# Mutating a minibinder against adenosylcobinamide kinase

Adenosylcobinamide kinase is a bacterial enzyme involved in making coenzyme B12. The site considered here spans helices, loops and a few strand residues, and mixes charged side chains with hydrophobic ones.

Target sequence: MAKVYLILGGARSGKSSYGEELAASISGKVAYLATAKITDREMEKRIAAHRRRRPKEWTTFELGKNSLEKKDIKKMFHDMEKQGHSTVLIDCITNMLFRLIDGYELDKLETISNKLEIEIEKKVLGFFKFFIKLIKSTGLNVIIISNEIGLGVVPAFPLGRIFRDLMGMINKDMAAGADEVYFFIAGLKQRLK

Starting binder, a helical design of 63 residues: MEKLIKFLKRKKPKSPQSVAFSIVAEENKDDPNIDFNIEYELALLLYLQDPREMLKLYKESQQ

This is the structural model for those sequences.
């Protein structure tokens, strides 16, 4: 039966390497969902070069330059199934959150109004509730890599504070929907669920 | 009309992703063996801590 895996950790924790190992260990065809937003031609070249380091038989599906829309990701998962994939590796949720909030230009704000914060939370949490339902409805094994950033120093800037809060809420919802949850610290795997 | 719209879009501030990418690319231009995704992830997280410092570093990387 297909499973949903959530792999949490800080930067340089080993979480991505484990996600790749897990994907390779599951029999069948692997899709890699590239979540980084491509903003210029040099970025495209670097991302393409990095893709060549993964197994050649893995198919890359790119979110590309566009904003993150429900219809687009739904079609992408449908295409993965039609092409015969059994597993998708998603690295990482942090990039998906950046895509969802890009239009608000939060790094340019000294403060964030309560009204704007409520709007952003509704958009973000609404998307991830949809996303959880989508990944659970597929026949794919889904391996999700995400950052744990709630244990660090609270950022001094509004973007960082709201991002930290949103990631915590997203990771909580993702963990509730996952079949297995792992936390990586110091290169070591701890099973949480 | 297309040229004016294109010109106005070019004047917009760079995204966090573009800033983070540019810094990583410049800092690691001589190292073909880096794990670019790990360095890019770290740069994005540092942007969350101090976007003003990251924008300063970005501008220096464009010199």
């Amino acid at each position: 039966m297909a499973k949903v895996y959530l792999i949490l950790g800080g930067a340089r924790s080993g979480k991505s390497s484990y996600g790749e190992e897990l994907a390779a260990s599951i029999s069948g065809k692997v899709a890699y969902l590239a979540t980084a937003k491509i903003t210029d031609r040099e970025m495209e070249k670097r991302i393409a070069a990095h893709r060549r380091r993964r197994p050649k038989e893995w198919t890359t599906f790119e979110l590309g330059k566009n904003s993150l829309e429900k219809k687009d990701i739904k079609k992408m998962f449908h295409d993965m199934e039609k092409q015969g994939h059994s597993t998708v590796l998603i690295d990482c949720i942090t990039n998906m959150l950046f895509r969802l909030i890009d239009g608000y230009e939060l790094d340019k704000l000294e403060t964030i109004s309560n009204k704007l914060e409520i709007e952003i939370e509704k958009k973000v949490l609404g998307f991830f509730k949809f996303f959880i339902k989508l990944i659970k409805s597929t026949g794919l094994n889904v391996i999700i890599i995400s950052n744990e950033i709630g244990l660090g120093v609270v950022p001094a800037f509004p973007l960082g504070r709201i991002f930290r809060d949103l990631m915590g809420m997203i990771n909580k919802d993702m963990a509730a929907g996952a079949d297995e949850v792992y936390f990586f610290i110091a290169g070591l795997k701890q099973r949480l669920k | 009309m297309e040229k004016l719209i294109k010109f106005l879009k070019r004047k917009k501030p760079k995204s966090p992703q573009s800033v983070a990418f540019s810094i990583v690319a410049e800092e690691n231009k001589d190292d073909p063996n880096i794990d670019f995704n790990i360095e890019y992830e770290l740069a994005l997280l540092l942007y969350l801590q101090d976007p003003r410092e990251m924008l300063k570093l970005y501008k220096e990387s464009q010199q």

Nobody has measured binding for these designs, and every structure and outcome below is a computational prediction. Each variant is built from the best design so far, called the reference, and compared with it. The starting binder is the first reference.

Variant 1. Q: What do L45->I in helix 3 and R52->Q in helix 4 do? A: Predicted binding is reduced, so the reference stays. Binder R52 forms a salt bridge with target E110 and lies against target F157, whereas the neutral glutamine finds no lasting partner. Binder I45 still grazes target A11 and N147, but lacks leucine's light contact with target T94 and I149. The lost charge pair is a plausible cause, though the two mutations cannot be separated.

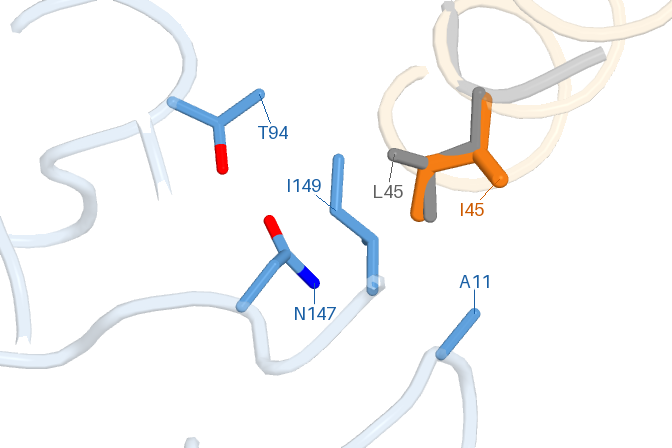
L45->I near target A11, T94, N147 and I149, with the old side chain in gray, the new one in orange and target residues in blue. Each close-up shows one of several predicted models, with close polar atoms joined by dashes; the text goes by what most predictions agree on, which may be fewer bonds.

Variant 2. Q: How does the binder fare with D35->N, in the loop before helix 3, and L42->E, within that helix? A: The modelled interface improves, and both mutations enter the reference. Binder position 42 trades a nonpolar contact with target A11 for a salt bridge with target R12. Binder N35 settles against target H50, which the aspartate only brushed. The pose also shifts: binder K11 pairs with target E42, and binder S18 and N28 hydrogen bond to target T39 and R12 respectively, while binder P16 and Q17 lose contacts. An acid suits the nearby arginine, but the gain may belong to the whole rearrangement.

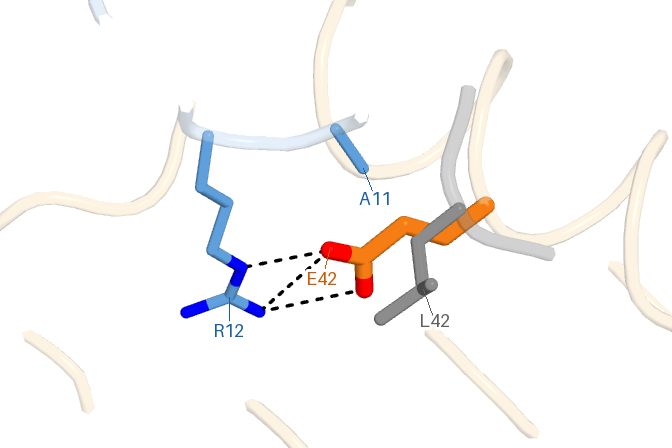
L42->E beside target A11 and R12.

Variant 3. Q: What follows from D50->V, in the loop before helix 4, together with R52->K? A: The variant scores far below the reference and is dropped. In the reference, binder D50 skims target F157, while binder R52 rests on that ring and pairs with target E110. The variant cannot be placed reliably, so its contacts are unknown. Lysine keeps the charge but lacks arginine's flat end group, and valine could disturb the loop; either might be responsible.

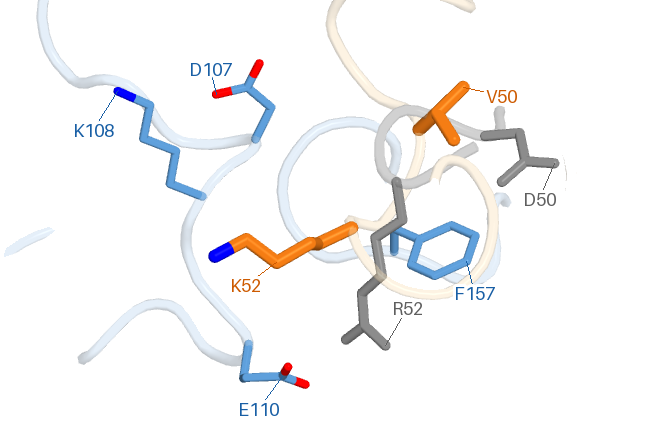
R52->K and D50->V, with the variant laid onto the earlier design's pose, near target D107, K108, E110 and F157.

Variant 4. Q: What happens when helix 2 receives P16->I and S18->F? A: The pair is expected to reduce affinity and is not kept. Binder I16 lies against target F98 and D107, where proline only grazed the latter. Binder F18 leans on target D40 but cannot make serine's hydrogen bond to target T39. The pose moves, and binder K11, N28 and D31 lose their polar links to the target. The added packing apparently fails to repay those losses.

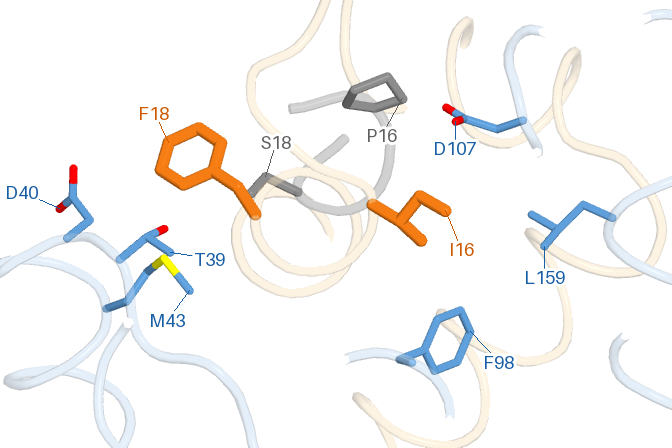
S18->F and P16->I among target T39, D40, M43, F98, D107 and L159.

Variant 5. Q: What is the effect of L45->Q alone, in helix 3? A: By the model, this variant is far less likely to bind, and leucine stays. Binder L45 makes only glancing contact with target I149, and the glutamine variant has no dependable pose, so contacts do not explain the size of the drop. Leucine may support the binder's own fold, or sit somewhere too sheltered for a polar amide.

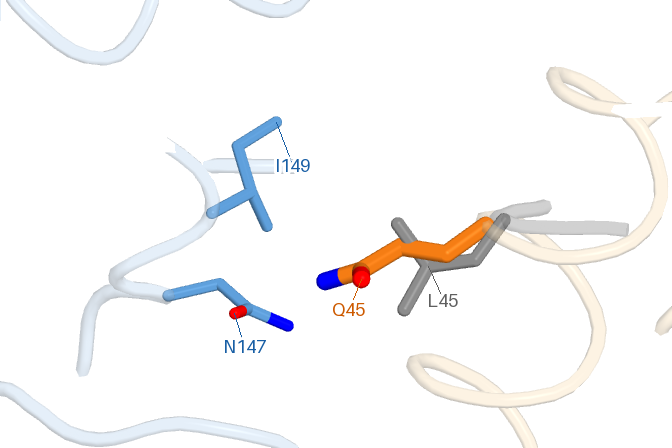
L45->Q near target N147 and I149.

Variant 6. Q: Where do the loop mutation I34->S and the helix 3 mutation E42->Q lead? A: The modelled interface deteriorates, and neither is carried forward. Without its charge, binder Q42 merely brushes target R12 instead of forming a salt bridge. Binder N28 and D31 also let go of that arginine, although binder E39 picks it up. Binder position 34 has only faint target contacts before and after. A weakened network around target R12 is a reasonable explanation, but the serine may contribute.

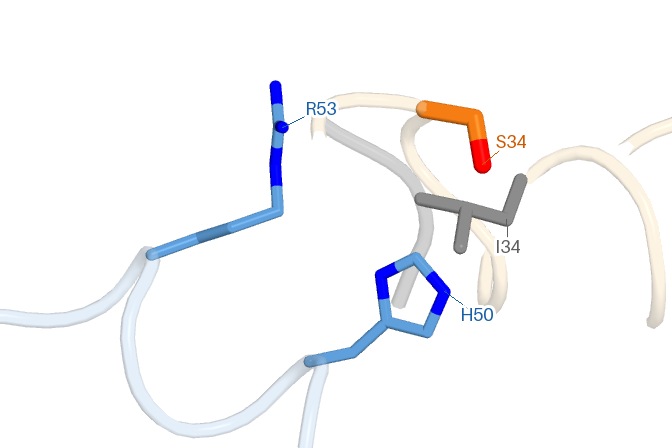
I34->S near target H50 and R53, with the old binder laid onto the new pose.

Variant 7. Q: How do E41->T and Y47->K, both in helix 3, affect the design? A: Predicted binding is greatly reduced, leaving the reference as it is. Binder E41 forms a salt bridge with target K15, hydrogen bonds to target N147 and sits against target A11. Binder Y47 contacts target F98 and L159 and hydrogen bonds to target D107. No trustworthy pose emerges for the variant. Threonine is short and uncharged and lysine has no ring, so either could remove an anchor.

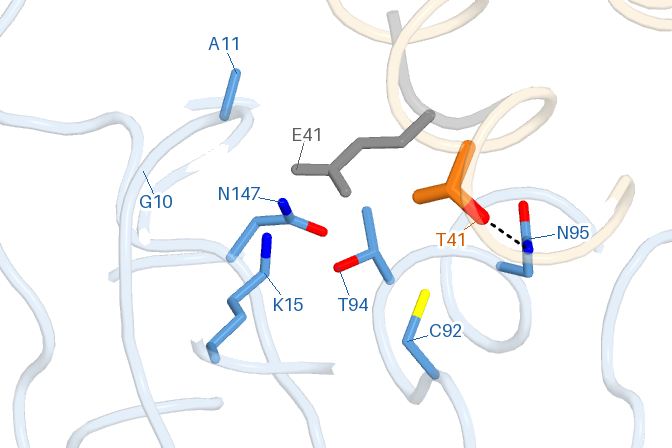
E41->T among target residues including A11, K15, T94 and N147.

Variant 8. Q: What does Y47->R do by itself? A: It is expected to reduce affinity sharply, so tyrosine remains. Again the binder cannot be positioned with confidence, and here a single mutation is responsible. Arginine could in principle pair with target D107, but it seems a poor substitute for a ring that fits against target F98 and L159 while offering a hydroxyl to the acid.

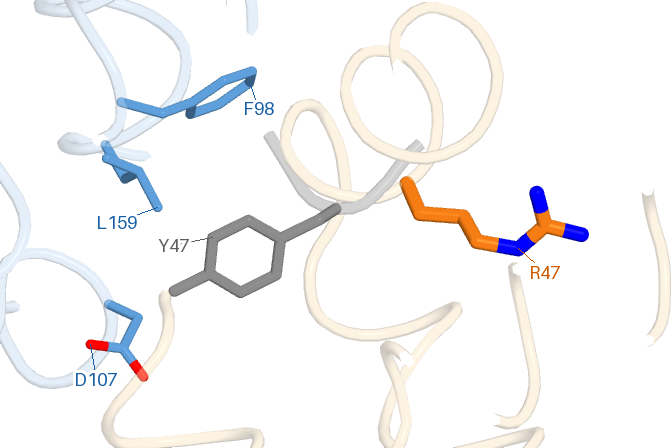
Y47->R beside target F98, D107 and L159.

Variant 9. Q: What comes of lengthening a helix 2 amide with N28->Q? A: This variant scores below the reference and is set aside. Binder N28 hydrogen bonds to target R12, while Q28 loses that bond and only skims target H50. Since the functional group is the same, the extra methylene probably puts it out of position.

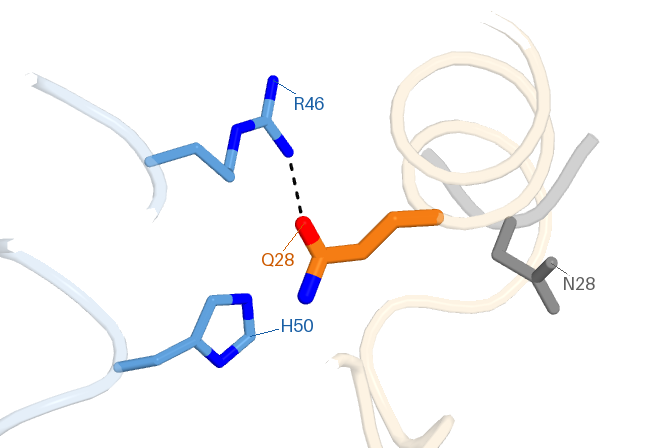
N28->Q near target R46 and H50, with the old binder laid onto the new pose.

Variant 10. Q: What about S15->T, in the loop before helix 2, with A25->V in the helix itself? A: Predicted binding is improved, and this becomes the reference. Binder T15 reaches target T39, where serine had no persistent contact. Binder V25 rests against target R46, which alanine scarcely reached. Both small enlargements may fill gaps, and an arginine's hydrocarbon stem can be a good partner for valine, but neither mutation can take sole credit.

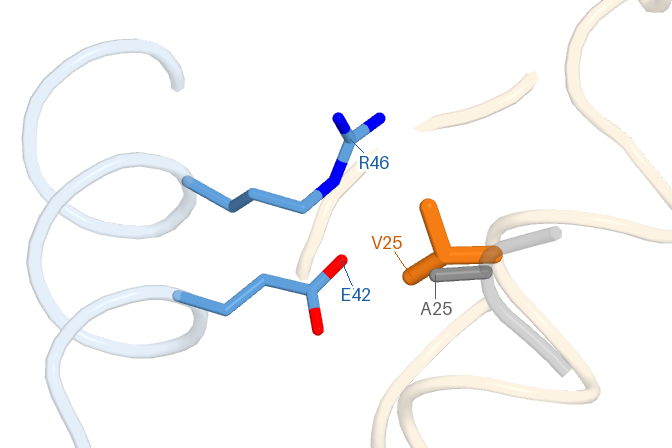
A25->V beside target E42 and R46.

Variant 11. Q: How does helix 3 respond to I38->D and L44->I? A: The model makes this variant less likely to bind, so both are discarded. Binder I38 lies against target R12, whereas aspartate hardly meets it and forms no salt bridge despite the opposite charge. Binder position 44 contacts target F98 with either side chain. Nearby, binder N37 loses its hydrogen bond to target H50. Lost packing against the arginine may matter, as may isoleucine's different branching at position 44.

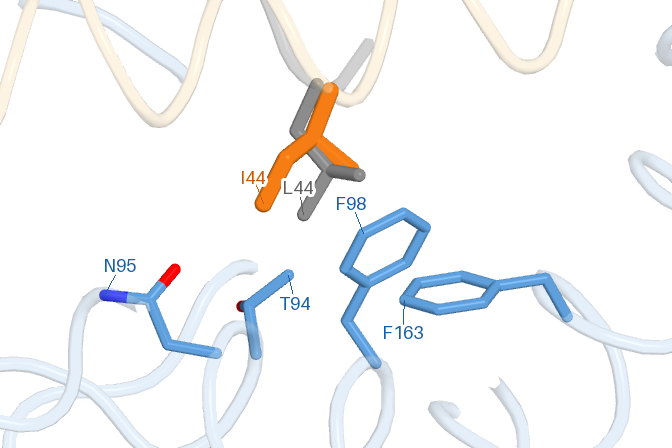
L44->I among target T94, N95, F98 and F163.

Variant 12. Q: What is the result of Q17->F in helix 2? A: The mutation is expected to enhance affinity and joins the reference. Binder Q17 contacts target F98, and phenylalanine keeps that contact while adding target M43. An aromatic ring plausibly suits these hydrophobic neighbours better than an amide does. The gain comes even though binder T15 leaves target T39 and binder Y40 loses packing with target K37 and M43.

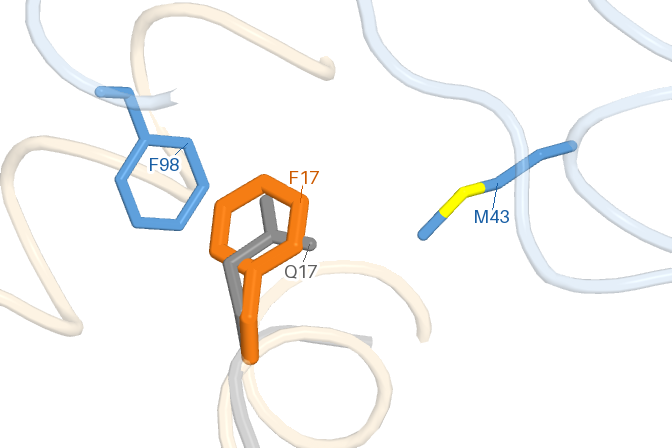
Q17->F beside target M43 and F98.

Variant 13. Q: What do S18->M in helix 2 and D31->W in the following loop bring? A: The modelled interface deteriorates badly, and the reference stands. Binder S18 hydrogen bonds to target T39 and D40, and binder D31 forms a salt bridge with target R12. Their replacements offer only packing, methionine against target M43 and tryptophan against target R12. Binder F17 also loses target M43. Trading matched polar interactions for bulk is the likely cost, though each mutation's share is unknown.

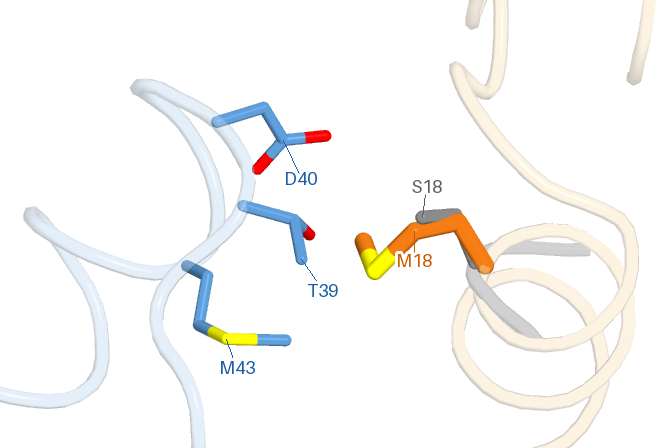
S18->M near target T39, D40 and M43.

Variant 14. Q: What happens with the loop mutation I34->S on its own? A: It scores far below the reference and is not adopted. Binder I34 only grazes target R12, R46 and R53, and serine keeps no regular contact. Losses appear further away: binder K14, S18 and F21 lose contacts with target D40, T39 and E42 respectively. An indirect effect through the loop is possible, but the local contacts do not account for so large a change.

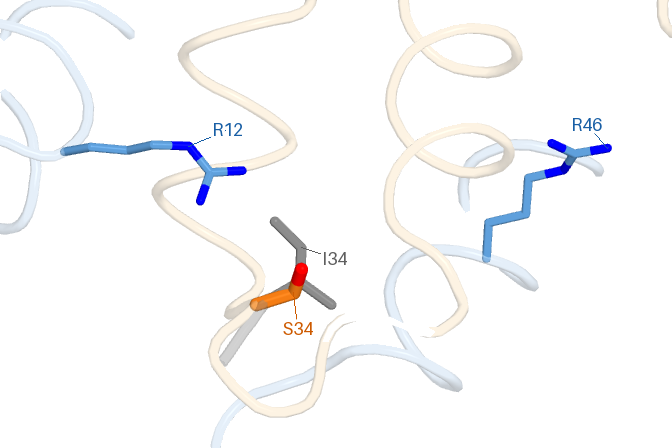
I34->S near target R12 and R46.

Variant 15. Q: And when I34->S is combined with E60->L in helix 4? A: Predicted binding is essentially unchanged, and the reference is retained. Binder S34 brushes target R12 and R53, while binder position 60 has no stable target contact as either residue. Binder L44 gains target F163, and binder V25 and E39 lose packing with target R46. These contacts do not explain the difference from variant 14. E60->L may compensate indirectly, or the prediction may be variable here, so the cost of serine at position 34 remains uncertain.

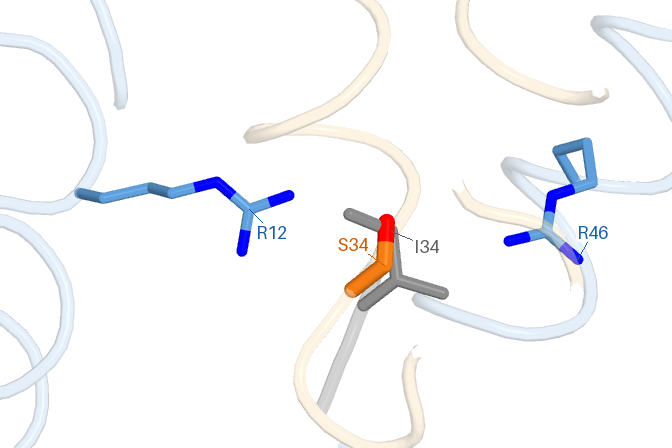
I34->S shown with target R12 and R46.

The best design overall is variant 12, which carries S15->T, Q17->F, A25->V, D35->N and L42->E. It scores far above the starting binder, and its interface is predicted with confidence.

Final sequence: MEKLIKFLKRKKPKTPFSVAFSIVVEENKDDPNINFNIEYEEALLLYLQDPREMLKLYKESQQ

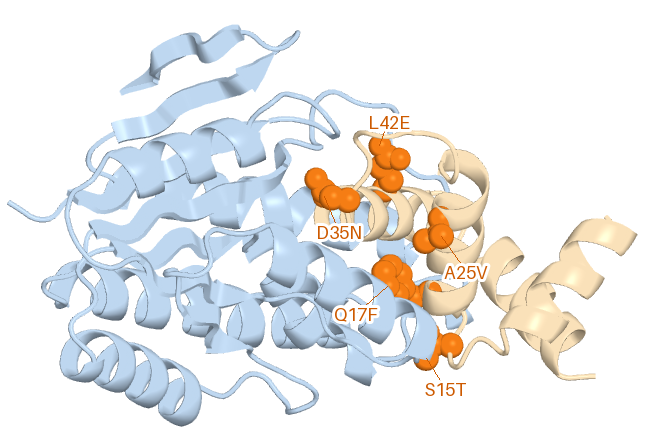
The whole final complex, with the target in pale blue, the binder in pale orange and side chains that differ from the start as orange spheres.

What does this target want from a binder? At its hydrophobic surface, formed by target M43, F98, L159 and F163, the predictions favor aromatic and aliphatic side chains: binder F17, L44, Y47 and L48. Single mutations support phenylalanine over glutamine at binder position 17 and tyrosine over arginine at 47. Binder F21, V25 and F36 add nonpolar packing around target R46.

At the polar parts of the site, the predictions favor partners with the appropriate charge and reach. Target R12 is surrounded by acids at binder positions 31 and 42, a short amide at 28 and isoleucine at 38. Binder E41 pairs with target K15, binder K11 with target E42 and binder R52 with target E110, while the small hydroxyl of binder S18 serves target T39 and D40. Of these, only N28 is tested alone, so the rest lean on paired mutations or modelled contacts.

The predictions weigh against replacing these polar partners with bulky hydrophobic groups, neutralizing the salt bridges, or putting a positive charge at binder position 47. They also favor keeping binder L45 and, less certainly, I34, since a residue with little target contact is not necessarily free to change.